# Mutating a minibinder against ATP phosphoribosyltransferase

The target is bacterial ATP phosphoribosyltransferase, possibly just one domain of it: MGEMPAAKQQLIDKLLTRIQGVIQARESKYIMMHAPTERLDEVIALLPGAERPTILPLAGDQQRVAMHMVSSETLFWETMEKLKALGASSILVLPIEKMME

The starting minibinder has 66 residues: MLPFELHDKLRGMSTDELEAYVDTLPNSEAKKEEAKRMIREAAARGEKLIAMPLPGGRFAVVRLPN

In silico complex, binder last:
């Protein structure tokens, strides 16, 4: 493509932002939750594209763990319901501004 | 609840405290300075960003809800 006027470039950028908004559910997210220890593998299996989660014990509670992870996808409402049905709670899905190496 | 408690603690940290935490991370000075700049710029917009360590010596700059 040749050079374009700045106004046309800005319009194209705005359209791309709208298209990215439709795809936004596929961007990586930072996920935090409590999960039942005995079903942890099932919880992890619901999180496609998740990197290995960080697992932290909870003080005074051996039945649940805290888990934090990056996932290549957001959690859709159906996945959220399945996680809750397995006993997951306190679920936070946070947008990632940038990954630093 | 650990995720809730961590979230409340991070929400209560000032921009200066969040930047100081970035300085504790084992990443290059260039990456830390970039993250601190993002935190400061986000605070000017009324947004809060935090740095969360990841496996492999990485960290993510993540947006907290207000």
């Amino acid at each position: 493509m040749g050079e374009m006027p700045a106004a046309k470039q800005q319009l194209i950028d705005k359209l791309l932002t709208r298209i990215q908004g439709v795809i936004q559910a596929r961007e990586s997210k930072y996920i935090m939750m409590h999960a039942p220890t005995e079903r942890l593998d099932e919880v992890i299996a619901l999180l496609p594209g998740a990197e290995r989660p960080t697992i932290l014990p909870l003080a005074g509670d051996q039945q649940r763990v805290a888990m934090h992870m990056v996932s290549s996808e957001t959690l859709f409402w159906e996945t959220m319901e399945k996680l809750k049905a397995l006993g997951a709670s306190s679920i936070l899905v946070l947008p990632i501004e940038k990954m630093m190496e | 609840m650990l995720p809730f408690e961590l979230h409340d603690k991070l929400r209560g940290m000032s921009t200066d405290e969040l930047e100081a935490y970035v300085d504790t991370l084992p990443n290059s000075e260039a990456k830390k300075e970039e993250a601190k700049r993002m935190i400061r710029e986000a605070a000017a917009r009324g947004e809060k960003l935090i740095a969360m360590p990841l496996p492999g010596g990485r960290f993510a700059v993540v947006r907290l809800p207000n």

The site is mostly β-strand. Binder strand 2 pairs with target residues P95 to M100 through backbone hydrogen bonds, while binder helix 3 lies against target E97, K98 and M100. Binder strand 1 covers target Y30, and the binder's N-terminal end reaches target M32, H34, L58 and L92. Every structure and binding outcome here is computed, not measured.

## R63E

Binder R63, on strand 2, makes a backbone hydrogen bond with target P95 and a salt bridge with target E97. With glutamate here, the mutant is predicted to bind more weakly than the start, which remains the current lead.

No reliable pose emerges, but the charge reversal probably turns an attraction to E97 into repulsion.

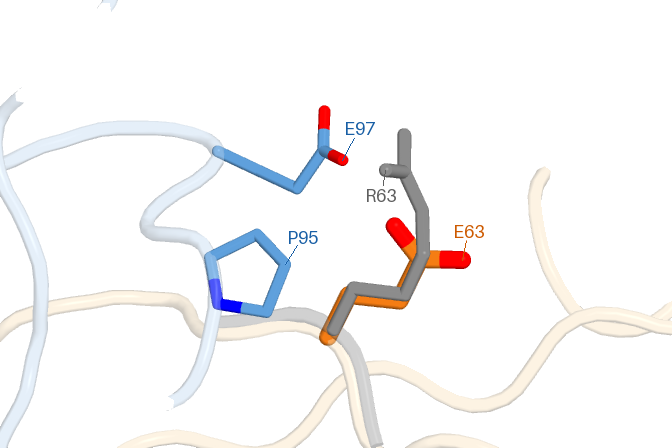
R63E beside target P95 and E97, with the old side chain gray, the new one orange and target residues blue. Only one of the repeated predictions is pictured each time, with dashes for its possible hydrogen bonds; the text goes by what most predictions agree on, which may be fewer bonds.

## N27K

Binder N27 sits in a loop and only grazes target M100 and E101. The lysine mutant is predicted to bind more tightly and becomes the current lead.

K27 hydrogen-bonds to the backbone of target E101, so its longer reach may be what helps. Elsewhere, binder H7 gains contact with target M32, binder E34 loses its packing against target K98, and binder E47 ends up near target E97.

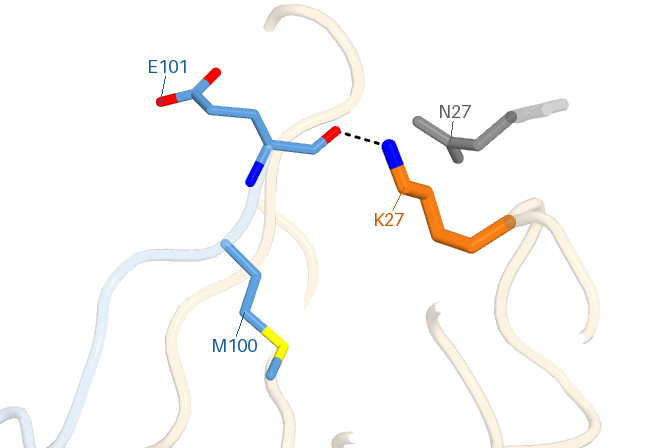
N27K with target M100 and E101.

## E47G

This mutation removes the binder loop glutamate that lies close to the like charge of target E97. Predicted binding is far weaker, so E47 stays.

The mutant cannot be placed with confidence, and the contacts do not explain the loss. Glycine may loosen the loop at a cost that outweighs any relief from repulsion.

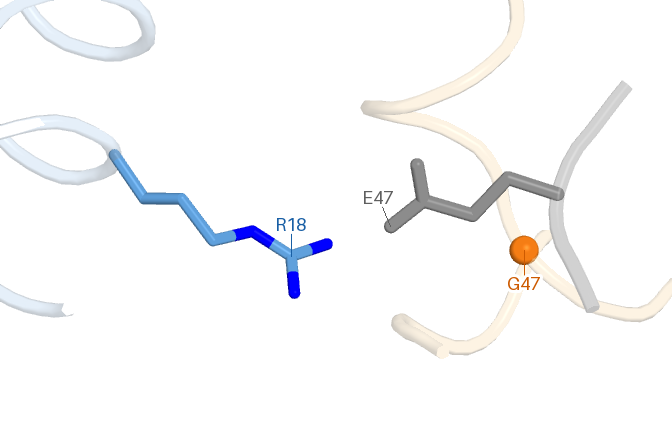
E47G laid onto the earlier design's pose, with target R18.

## H7F, K31N and F59Y

In the current lead, H7 on helix 1 touches target M32 and M33, K31 on helix 3 skims target M100 and E101, and F59 on strand 2 pairs with and packs against target M100. The triple mutant is predicted to bind far more weakly and is dropped.

There is no dependable pose to inspect, and the loss cannot be assigned to any one mutation.

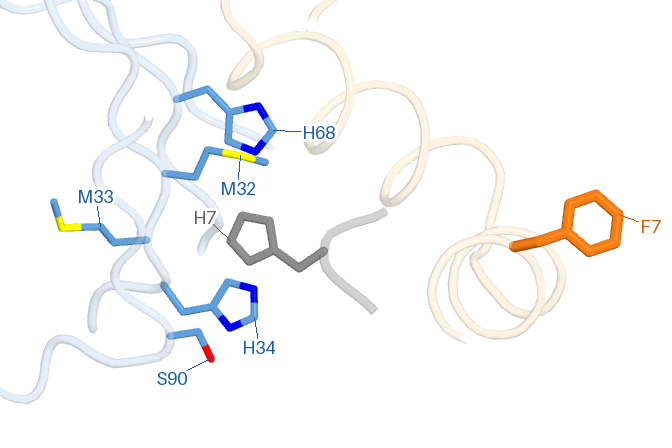
H7F laid onto the earlier design's pose, with target M32, M33, H34, H68 and S90.

## F4L

Binder F4, on helix 1, rests against target H34 and L58. Leucine weakens predicted binding, and the current lead keeps F4.

L4 contacts target P57, L58 and A59 instead. Losing the contact with target H34 is a plausible cost, even though the side chain remains hydrophobic.

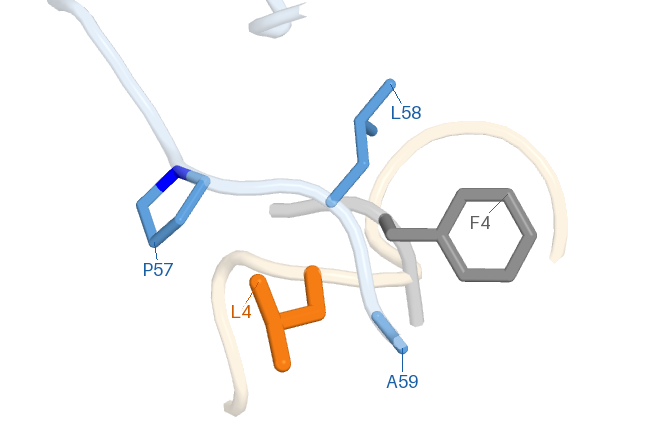
F4L with target P57, L58 and A59, the old binder laid onto the new pose.

## K27N, E34D and R45K

Binder K27 hydrogen-bonds to the backbone of target E101. On binder helix 3, E34 forms a salt bridge with target K98 and touches target M100, while R45 has no lasting target contact. Together, the mutations are predicted to tighten binding, and all three are carried forward.

N27 gives up the hydrogen bond, D34 keeps both partners, and K45 still makes no consistent contact. Binder L2 gains target L56, binder P3 gains target M32 and H68, and binder E47 no longer crowds target E97. The binder may be seated better overall, though this mutant alone cannot say which mutation is responsible.

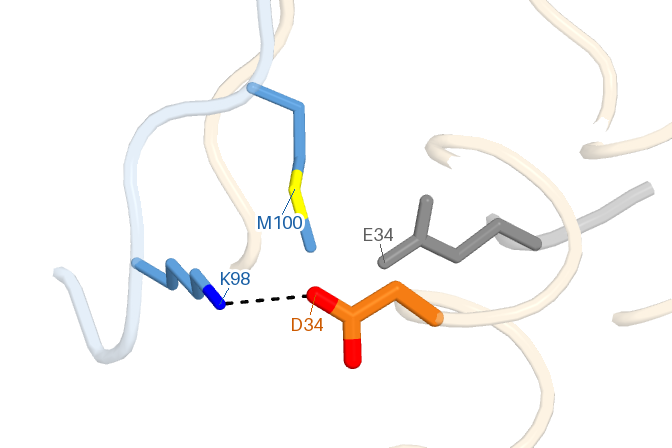
E34D with target K98 and M100.

## H7F

Binder H7 now lies against target M32 and L92. With phenylalanine as the only change, the mutant is predicted to bind about as tightly as the current lead, which stays in place.

F7 keeps both contacts and adds target L94. A nonpolar ring suits this patch chemically, but the extra contact brings no clear benefit here.

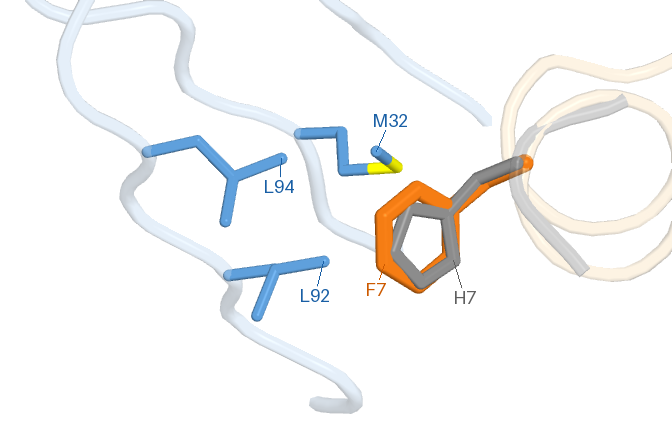
H7F with target M32, L92 and L94.

## D34E

Binder D34 makes the salt bridge to target K98 and touches target M100, and this reversal lengthens it by one methylene. The mutant is predicted to bind far more weakly, so D34 is retained.

E34 still reaches both partners, but binder L2 and P3 lose target L56, and P3 also loses target M32. The shorter acid may let the salt bridge form while the N-terminal end stays seated. This also suggests that E34D contributed to the earlier gain.

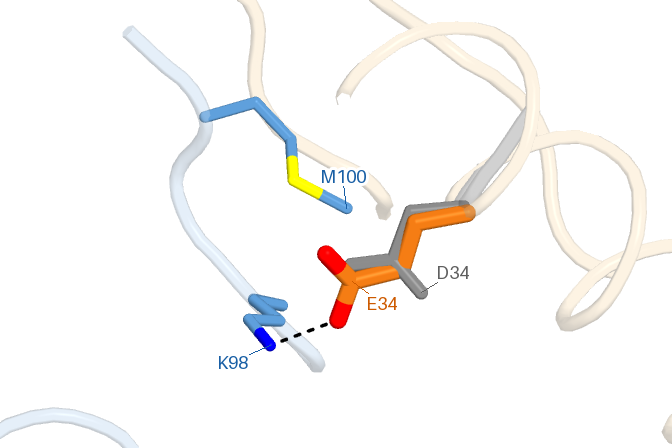
D34E with target K98 and M100, the old binder laid onto the new pose.

## L2N, H7F, K31N and F59Y

Binder L2, in the N-terminal loop, contacts target L56 and L58. Binder H7 touches target M32 and L92, and binder K31 and F59 both lie against target M100. This combination is predicted to bind more tightly and takes over as the current lead.

N2 only brushes target L58, F7 adds target L94, and Y59 preserves the pairing and packing with target M100. N31 touches target T17 and M100 and hydrogen-bonds to target K98, which may contribute. Three of these mutations fared badly together earlier, so their effect seems to depend on L2N, the intervening changes at binder positions 27, 34 and 45, or both.

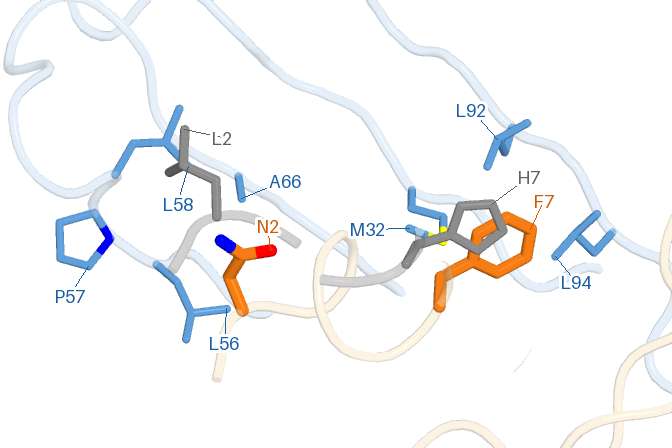
H7F and L2N with target M32, L56, P57, L58, A66, L92 and L94.

## N31M

Methionine replaces the binder amide that hydrogen-bonds to target K98 and touches target T17 and M100. Weaker binding is predicted, and N31 stays.

M31 retains only the M100 contact. The likely cost is the lost hydrogen bond, since a thioether is a poor substitute for an amide as a polar partner.

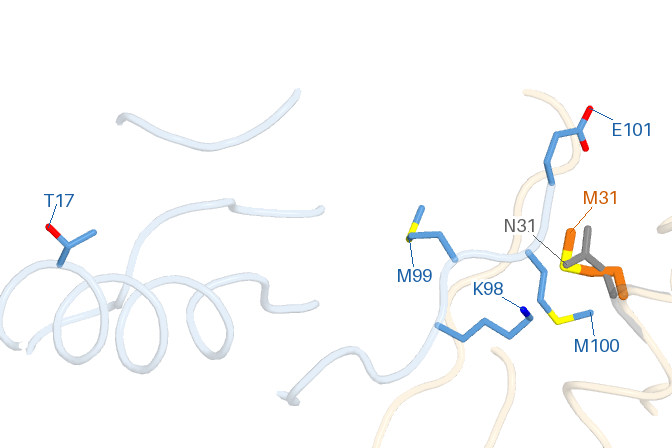
N31M with target T17, K98, M99, M100 and E101.

## R58E, Y59F and V61P

All three positions are on binder strand 2. R58 forms a salt bridge with target E51, Y59 pairs with target M100, and V61 makes backbone hydrogen bonds with target E97 and K98. The mutant is predicted to bind far more weakly and is discarded.

Without a trustworthy pose, the explanation rests on chemistry. Proline lacks the backbone NH used in strand pairing, and E58 could repel target E51, but neither effect is isolated here.

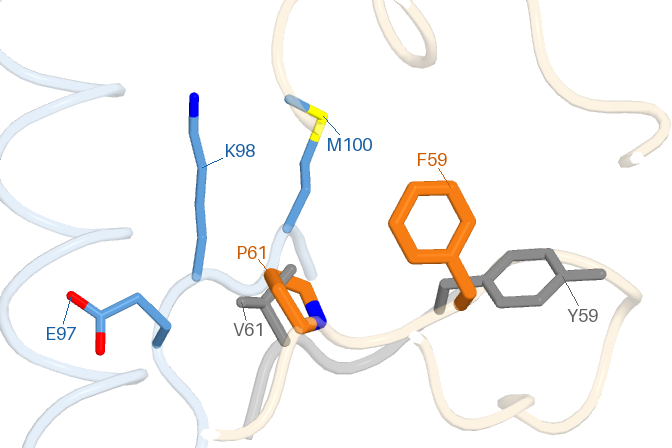
V61P and Y59F with target E97, K98 and M100.

## P3G

Binder P3 begins helix 1, nestled against target L56, A66 and H68. The glycine mutant is predicted to bind more weakly, leaving the current lead unchanged.

G3 makes only glancing contact with target M32 and L56, and a new backbone hydrogen bond from binder P53 to target Y30 does not compensate. The proline ring probably supplies both packing surface and a rigid start to the helix.

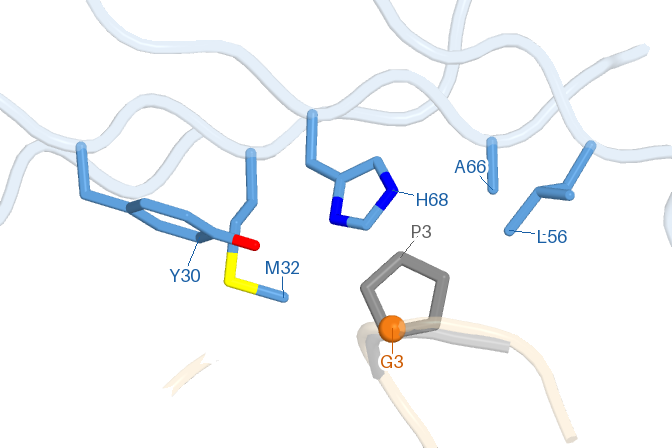
P3G with target Y30, M32, L56, A66 and H68.

## A35Q

Binder A35, on helix 3, sits against target M100. With glutamine, predicted binding becomes far weaker, so alanine is kept.

Q35 still touches M100, but binder N31 and Y59 both lose their packing against it, while N31 gains a hydrogen bond to the backbone of target E101. The larger side chain appears to crowd the space that holds the methionine.

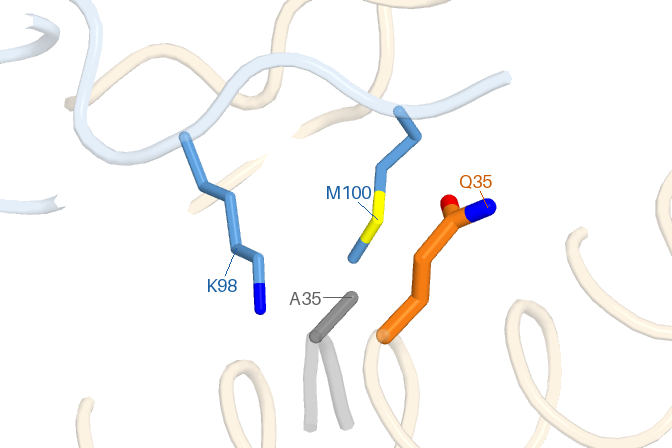
A35Q with target K98 and M100.

## F4E

Binder F4 at this stage contacts target M32, M33, H34, A66 and S90. Swapping in glutamate gives a mutant that is predicted to bind more tightly, and it becomes the current lead.

E4 hydrogen-bonds to target H34 and H68 and lies against target L58 and A66. The histidines seem to prefer a polar partner to an aromatic ring, which also fits the earlier result with leucine, a side chain that cannot make these bonds.

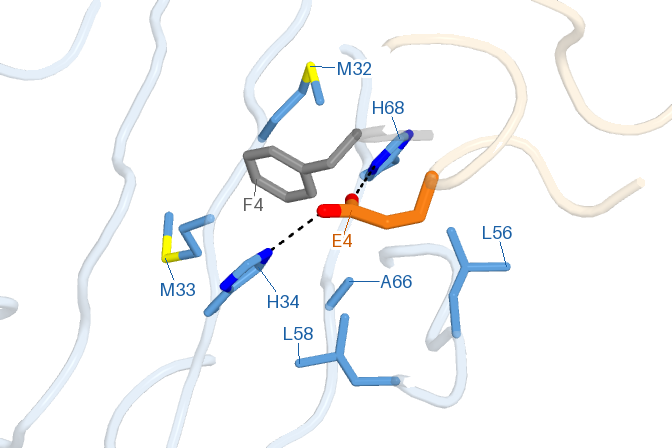
F4E with target M32, M33, H34, L56, L58, A66 and H68.

## K32Y, Y59F and L64I

Binder K32 on helix 3 has marginal contact with target M100, as does binder loop residue L64 with target L94. Binder Y59 pairs with and packs against target M100. Binding is predicted to be far weaker, and none of these mutations is kept.

The pose is too uncertain to show why. Y59F appears in both this mutant and the one containing V61P, but is never tested alone, so the value of the hydroxyl remains open.

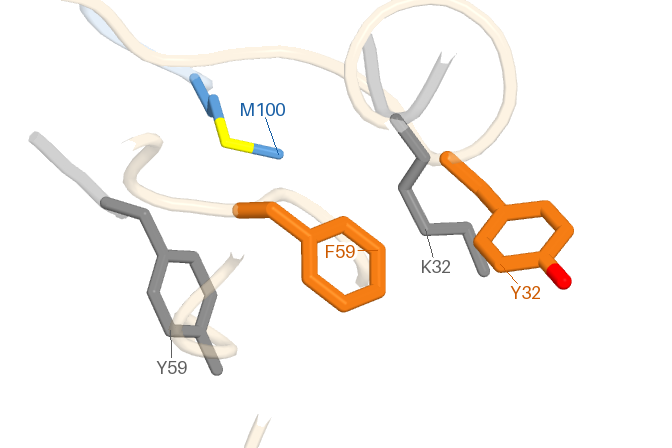
Y59F and K32Y laid onto the earlier design's pose, with target M100.

## N27G

In the current lead, binder N27 now hydrogen-bonds to the backbone of target M100 and E101 and also rests against M100. The glycine mutant is predicted to bind more weakly, so N27 remains.

G27 scarcely reaches target E101, and binder N31 loses its hydrogen bond to target K98. A polar side chain at position 27 probably helps hold the target's C-terminal end, as lysine seems to do in an earlier background.

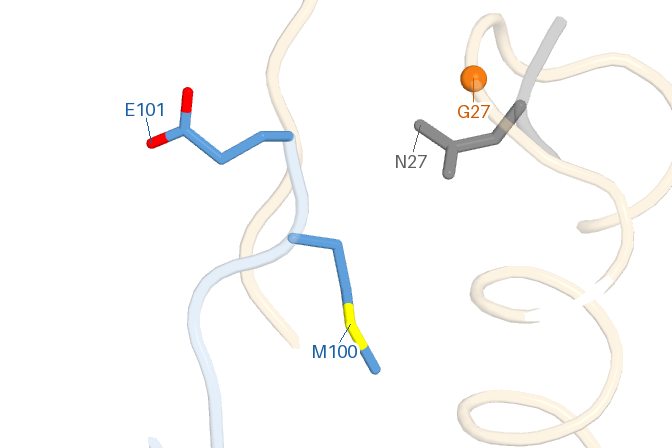
N27G with target M100 and E101.

## The final design

The best design is the F4E mutant, which carries L2N, F4E, H7F, K31N, E34D, R45K and F59Y relative to the start. It is predicted to bind far more tightly than the starting binder, and its interface is modelled with confidence.

Its sequence is: MNPEELFDKLRGMSTDELEAYVDTLPNSEANKEDAKRMIREAAAKGEKLIAMPLPGGRYAVVRLPN

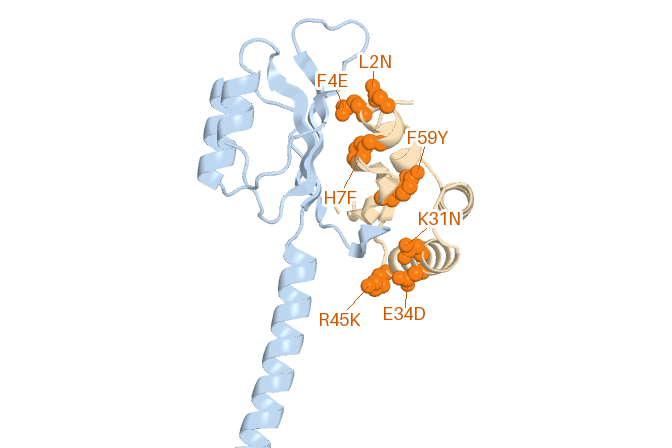
The whole final complex, with the target pale blue, the binder pale orange and side chains that differ from the start as orange spheres.

## What this target wants from a binder

The predictions favor a strand whose backbone pairs with the target's P95 to M100 stretch through binder positions 59, 61 and 63, with arginine at 63 facing target E97. Hydrophobic binder residues M52, L54 and V62 cover target Y30 in both the starting and final designs, although no mutant tests them.

Around target K98 and M100, size and polarity both appear to count. The favored binder has a short acid at 34, a small side chain at 35, an amide at 31 and a hydrogen-bond donor at 27. At its N-terminal end, it has proline at 3 against target L56 and glutamate at 4 for target H34 and H68. Histidine and phenylalanine perform similarly at binder position 7.

The predictions argue against an acid at binder position 63, longer side chains at 34 or 35, methionine at 31, leucine at 4, and glycine at 3, 27 or 47. Proline within the pairing strand is also suspect, though it appears only alongside other mutations.